Engineer: The surface this binder covers is a largely hydrophobic patch of strands, edged by a loop, on a PEBP-like protein from Coniophora puteana.

The target is MNFATTLFSVFFFIASVLSQGVRLSSPTDGQTVSPGQQIVVSVTRPPTLSSSEEVAVVLGLTTCSTSTGCPAPTDGLAHVLYNGPYSPAYPDPNPAHLQPHQNFTVAIPADMQQGKAVLSVSHFALLGAALIPWTQFANVTVDVQ

The starting minibinder is DSHLRMLREFLAKFEVILETDEEKLKDPDLSEEKRRAYEERAAQMKINIKMLRKMIANYEANQ

Here is the predicted structure of the unmutated complex.
Amino acid sequence: MNFATTLFSVFFFIASVLSQGVRLSSPTDGQTVSPGQQIVVSVTRPPTLSSSEEVAVVLGLTTCSTSTGCPAPTDGLAHVLYNGPYSPAYPDPNPAHLQPHQNFTVAIPADMQQGKAVLSVSHFALLGAALIPWTQFANVTVDVQ
Amino acid sequence: DSHLRMLREFLAKFEVILETDEEKLKDPDLSEEKRRAYEERAAQMKINIKMLRKMIANYEANQ
Repeated sequence: MNFATTLFSVFFFIASVLSQGVRLSSPTDGQTVSPGQQIVVSVTRPPTLSSSEEVAVVLGLTTCSTSTGCPAPTDGLAHVLYNGPYSPAYPDPNPAHLQPHQNFTVAIPADMQQGKAVLSVSHFALLGAALIPWTQFANVTVDVQ
Repeated sequence: DSHLRMLREFLAKFEVILETDEEKLKDPDLSEEKRRAYEERAAQMKINIKMLRKMIANYEANQ
């Protein structure tokens, strides 16, 4: 295996893993929410060619700092909105041809600080026939008013 | 509880990976390229382990 093949294989592997992640389909980026409000968080898992076993998702909400910005999803979970299994499915019926997803009804904390916040998903799965443990993080911002 | 068992099993998998990476890093003949790769994965495993421990503690507290 030559250098170019090795480097391409490593890059392709990283890109494939990132492209297999979930995304937050709801709330939309910048959406206004209120303390105490119940919202629906939609976590979409696009279909992939590789098999996987879902382990868990964690939904977190963390206030952004005006000085340091929004924390990375891995910098902690100030408020845990959901911590449990993840079982994405196609809607049935599915006339809009939506990708597999799961909706979570969660509450914005009643004591949530106003301002910009990041809503994060932490996604844990086993990929492929070898059941390789895999993690992925994604986020959107919301405006707490 | 199946969720808690799955989280603990997942945590154990990351702990094994981290232990393996830290052992590989003790090899004085390890190439600089491989050393960086193991260091990066070990750092990611530490982050994942910390997150999983928080998830387990949160789940146990809310049962």

How do they meet?

Analyst: The binder's first helix lies over target V55, L126 and P133, and its second over T74, L77 and V80. Both reach target F124 and N83. All structures and binding outcomes here are computed, not measured.

Engineer: Is binding enhanced by the binder's K13->R variant?

Analyst: No, it is predicted to be diminished. K13, on the first helix, rests against target L126 and P133. Arginine keeps the charge but yields no reliable pose, so contacts cannot explain the loss.

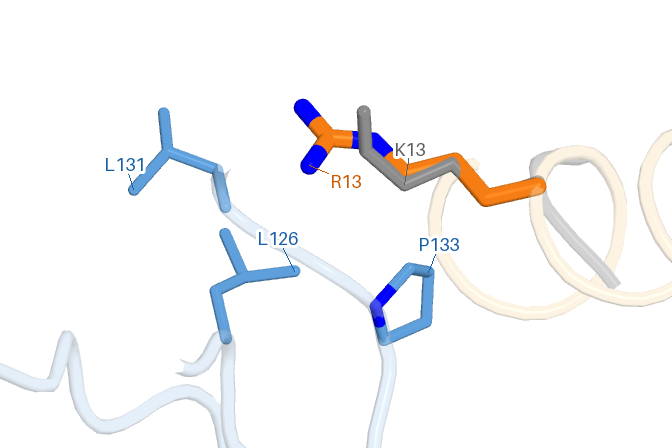
K13->R beside target L126, L131 and P133, with the old side chain gray, the new orange and target residues blue. These views use one predicted model apiece and draw its polar contacts as dashes; the text counts only contacts that most of the models share.

Engineer: After Y59->H, how well does it bind?

Analyst: Less well, by prediction. Y59, late in the second helix, leans on target N83. With the smaller, more polar histidine, placement becomes uncertain.

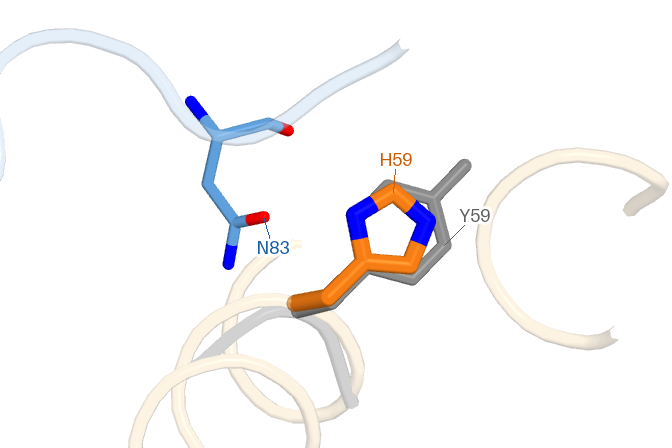
Y59->H near target N83, overlaid on the earlier pose.

Engineer: How does K13->T alter recognition of the target?

Analyst: Predicted recognition worsens sharply, with no dependable pose. Short, branched threonine may not reach target L126 and P133 as lysine does, though reach cannot explain arginine's result.

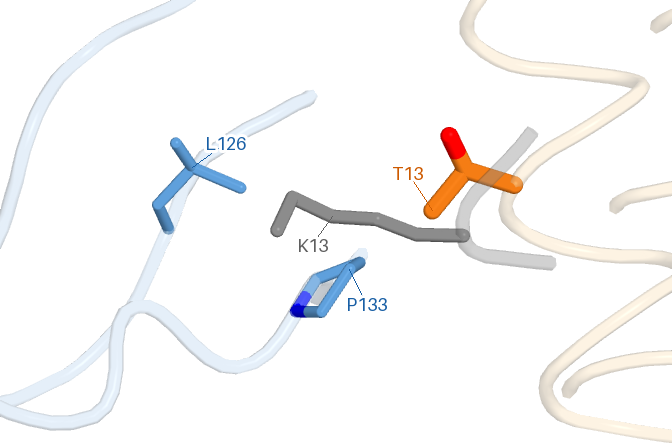
K13->T with target L126 and P133.

Engineer: Does F14->Y enhance binding?

Analyst: Yes, the prediction improves. This first-helix ring still lies against target P133 and T135, and now hydrogen-bonds to T135, including its backbone. The added hydroxyl apparently finds polar partners without sacrificing packing. This variant becomes the incumbent, the design to beat.

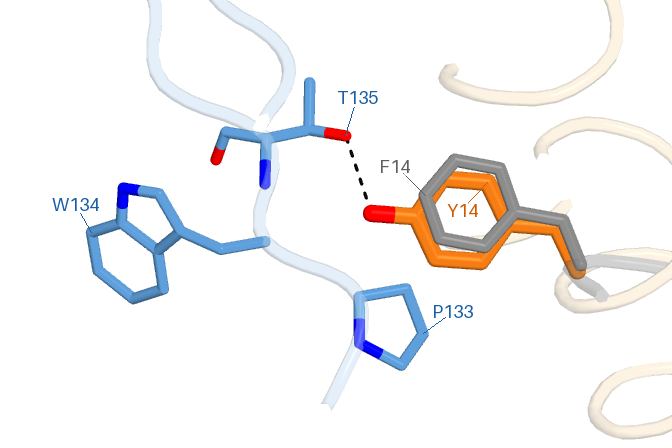
F14->Y with target P133, W134 and T135.

Engineer: After K13->R and M55->I together, how well does it bind?

Analyst: Better, by prediction, and both carry forward. R13 keeps lysine's contacts and hydrogen-bonds to the target's L131 backbone. On the second helix, I55 retains methionine's packing against target V58 and F124 and its backbone hydrogen bond to N83, while adding hydrophobic L77. Neither substitution earns sole credit, and arginine's earlier setback suggests context matters.

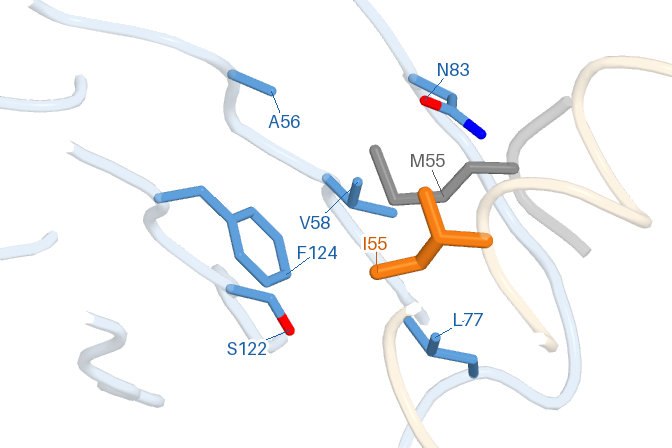
M55->I among target A56, V58, L77, N83, S122 and F124.

Engineer: How does L7->S alter recognition?

Analyst: Modelled recognition worsens greatly, leaving no trustworthy pose. L7 only grazes target A56 and N83, so contacts say little. Leucine may support the binder's own helices in a way small, polar serine cannot.

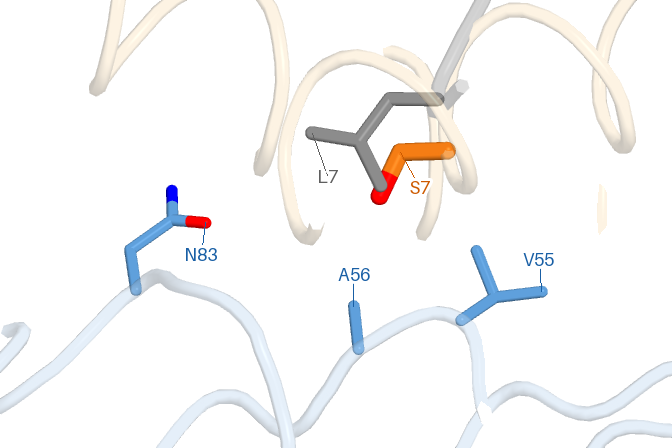
L7->S near target V55, A56 and N83, overlaid on the earlier pose.

Engineer: Is binding enhanced by K34->V with Y59->D?

Analyst: No, expect it to be diminished. Position 34 stays off the interface, while D59 only brushes target N83. Binder I55 and N58 lose their hydrogen bonds to N83, and F10 loses target W134. New contacts, from L7 to target F124 and Y14 to P133 and T135, evidently don't compensate. The substitutions' effects cannot be separated.

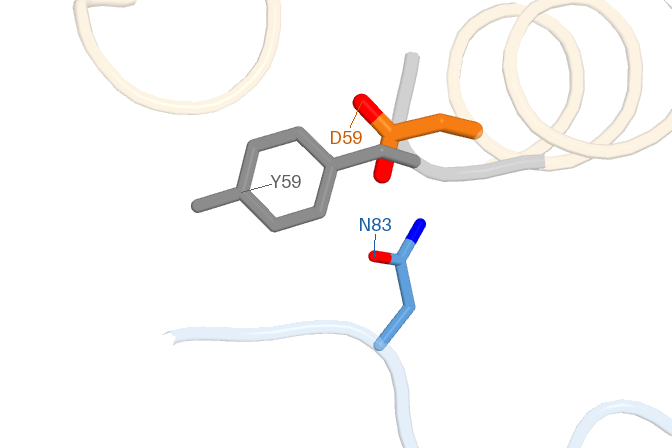
Y59->D beside target N83.

Engineer: After M51->V and N58->A, how well does it bind?

Analyst: Much less well, by prediction, with no settled pose. On the incumbent's second helix, M51 contacts target T74, L77 and F137, while N58 touches V80 and hydrogen-bonds to N83. Valine shortens one side chain and alanine removes the other's amide; either could matter.

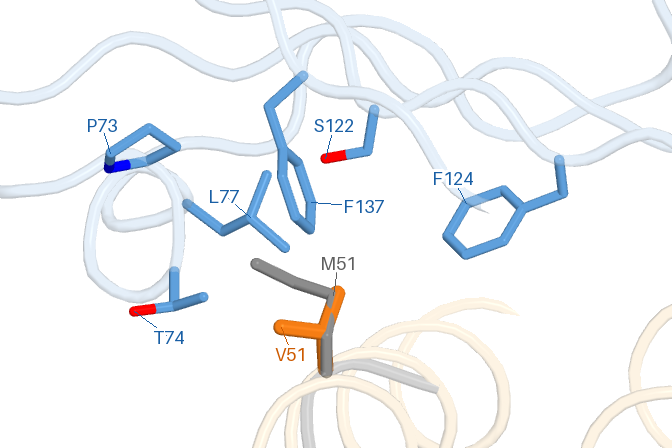
M51->V among target P73, T74, L77, S122, F124 and F137, overlaid on the earlier pose.

Engineer: How does F10->W alter recognition?

Analyst: Predicted recognition worsens sharply. F10, on the first helix, nestles among target V55, F124, A125, L126, P133 and W134. Tryptophan gives no convincing pose, perhaps because its double ring is too bulky.

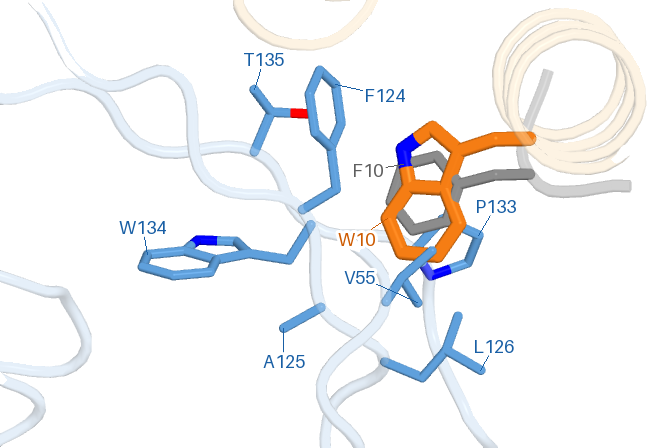
F10->W among target V55, F124, A125, L126, P133, W134 and T135.

Engineer: Does N58->H enhance binding?

Analyst: No, computed binding is greatly diminished, and placement is uncertain. Histidine can hydrogen-bond, but its ring may not reproduce the amide's fit against target V80 and N83.

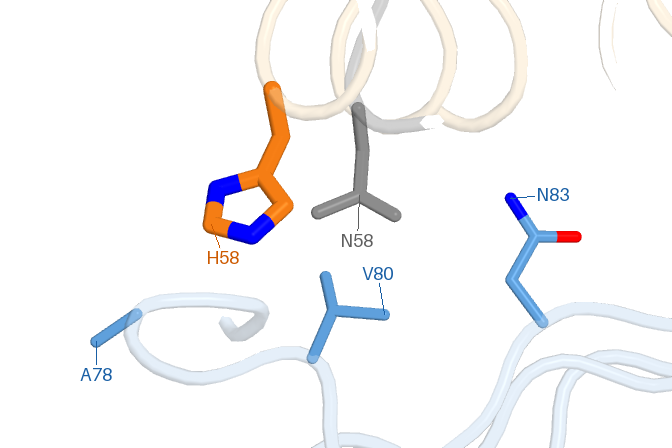
N58->H with target A78, V80 and N83.

Engineer: After L52->I, how well does it bind?

Analyst: Less well, by prediction. Both side chains meet target F124 from the second helix, so contacts don't explain it. Branching nearer the backbone may suit this spot less.

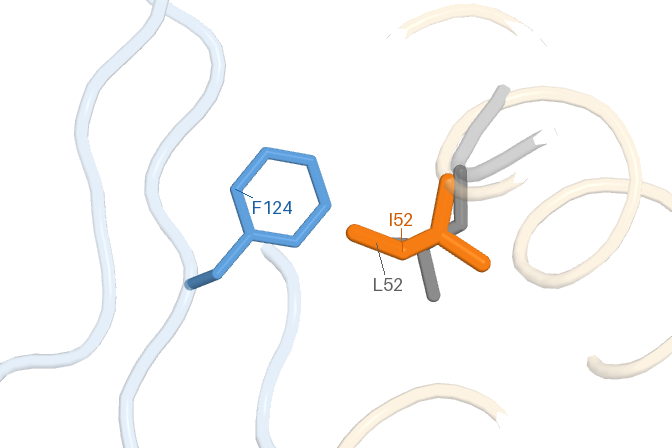
L52->I against target F124.

Engineer: How does Y59->A alter recognition?

Analyst: Predicted recognition is essentially unchanged, and the incumbent stays. Alanine hardly reaches target N83, suggesting tyrosine's packing there is dispensable and histidine's setback involves more than losing it.

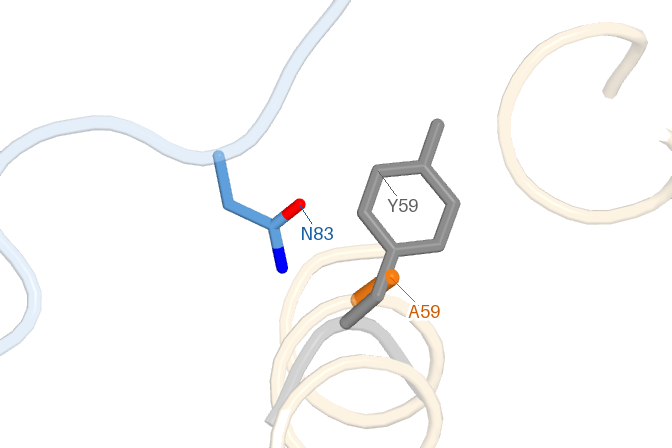
Y59->A beside target N83.

Engineer: Is binding enhanced by R13->Q with Y14->P?

Analyst: No, it is predicted to be greatly diminished. Q13 keeps target P133 but loses L126 and the L131 hydrogen bond. P14 loses tyrosine's hydrogen bonds, scarcely meets P133 and may distort the helix. Binder M51 gains target P73, but F10 loses W134 and I55 loses L77. Either substitution could contribute.

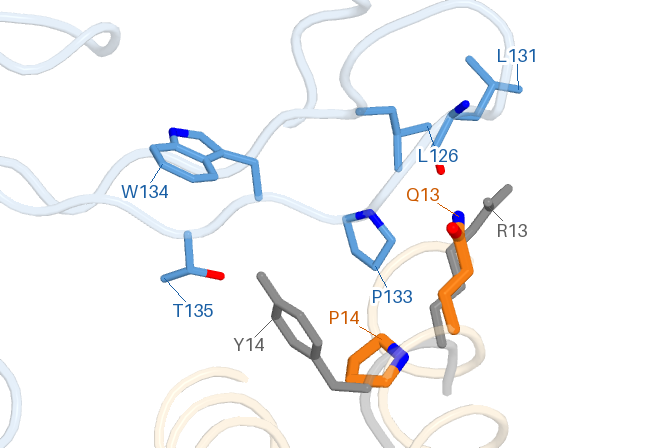
R13->Q and Y14->P with target L126, L131, P133, W134 and T135.

Engineer: After L7->F and L52->D, how well does it bind?

Analyst: Far less well, by prediction, with no reliable pose. Aspartate puts charge where leucine meets the target's F124 ring, and phenylalanine adds bulk near A56 and N83. Both are plausible liabilities, but neither is isolated.

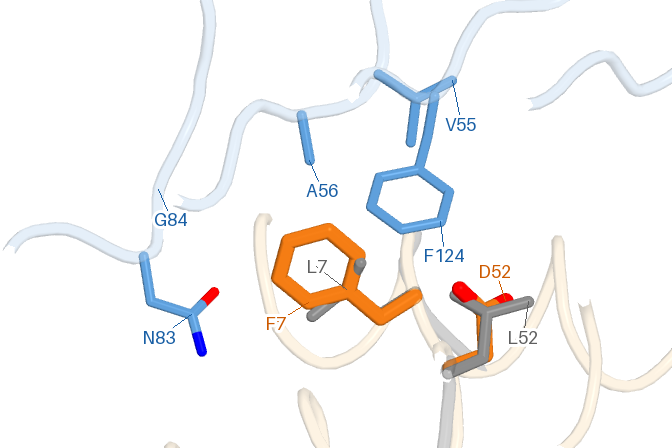
L7->F and L52->D near target V55, A56, N83, G84 and F124, overlaid on the earlier pose.

Engineer: How does F10->Y alter recognition?

Analyst: Modelled recognition worsens. Tyrosine keeps most of the packing, except against target W134, and hydrogen-bonds to T135 and the backbones of A125 and W134. Those bonds may not repay burying a hydroxyl. As with tryptophan, the site seems to resist a larger, more polar ring.

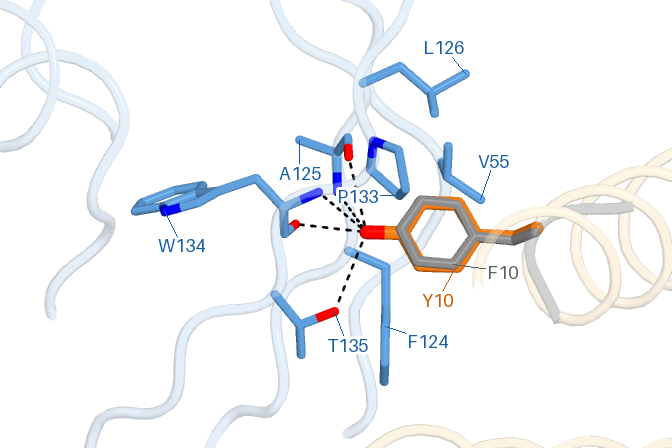
F10->Y among target V55, F124, A125, L126, P133, W134 and T135.

Engineer: Does Y59->N enhance binding?

Analyst: No, predicted binding is greatly diminished, without a dependable pose. Since alanine is tolerated, lost packing on target N83 cannot explain it. Asparagine's weaker helix preference might contribute.

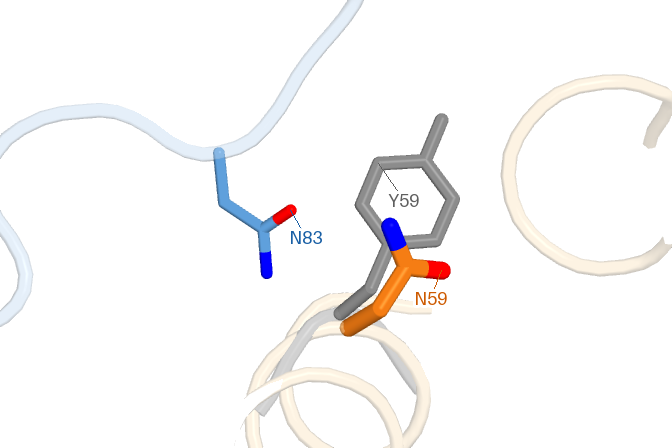
Y59->N beside target N83.

Engineer: After M51->V alone, how well does it bind?

Analyst: Better, by prediction, making this the incumbent. Valine keeps target T74 and F137 but gives up L77. Binder I47 gains F137, and Y14 adds T135 packing and a hydrogen bond to the P133 backbone, while F10 loses W134. The compact side chain may let the helices settle closer. This also implicates N58->A in the earlier pair's decline.

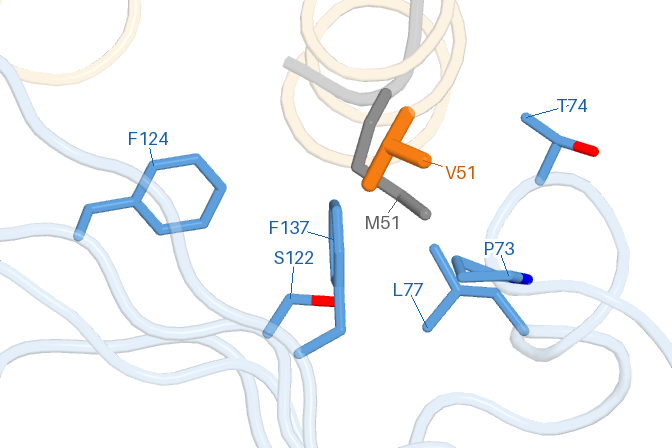
M51->V among target P73, T74, L77, S122, F124 and F137.

Engineer: How does H3->S alter recognition?

Analyst: Predicted recognition worsens greatly, and placement becomes uncertain. H3, early in the first helix, hydrogen-bonds to target N83 and lies against N83 and G84. Serine is probably too short to do both.

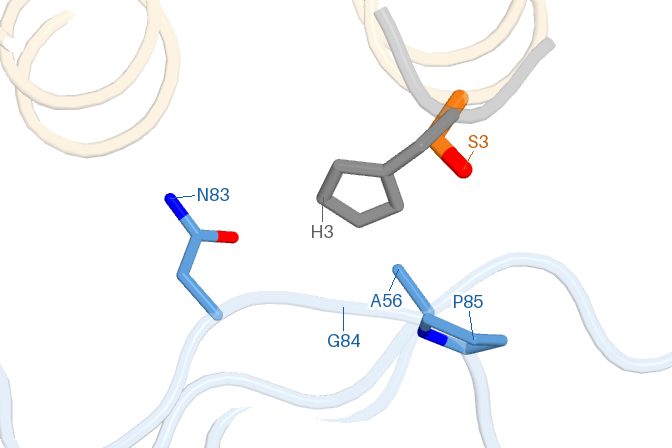
H3->S with target A56, N83, G84 and P85.

Engineer: Which design is best overall?

Analyst: The one carrying F14->Y, K13->R, M55->I and M51->V. It is predicted to bind far better than the start, with a confidently modelled interface in which binder K54 also forms a salt bridge with target D75.

Its sequence is DSHLRMLREFLARYEVILETDEEKLKDPDLSEEKRRAYEERAAQMKINIKVLRKIIANYEANQ

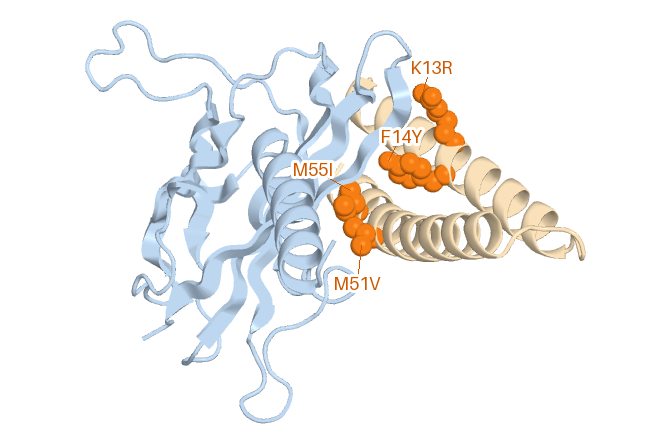
The final complex, with the target pale blue, the binder pale orange and side chains differing from the start as orange spheres.

Engineer: What does this target want from a binder?

Analyst: The predictions favor hydrophobic packing bordered by well-placed hydrogen bonds. On the binder, that means phenylalanine at 10 among target V55, F124 and L126, leucine at 52 against F124, and compact valine at 51 by T74 and F137. Tyrosine at 14 suits the polar groups around target T135, while histidine at 3 and asparagine at 58 engage N83. Arginine at 13 and isoleucine at 55 are supported only together, alongside Y14.

They disfavor larger or more polar rings at 10, isoleucine at 52, threonine at 13, and replacing H3, L7 or N58. Position 59 accepts tyrosine or alanine, but fares badly with histidine or asparagine. Extra hydrogen bonds seem to help only where the side chain also fits.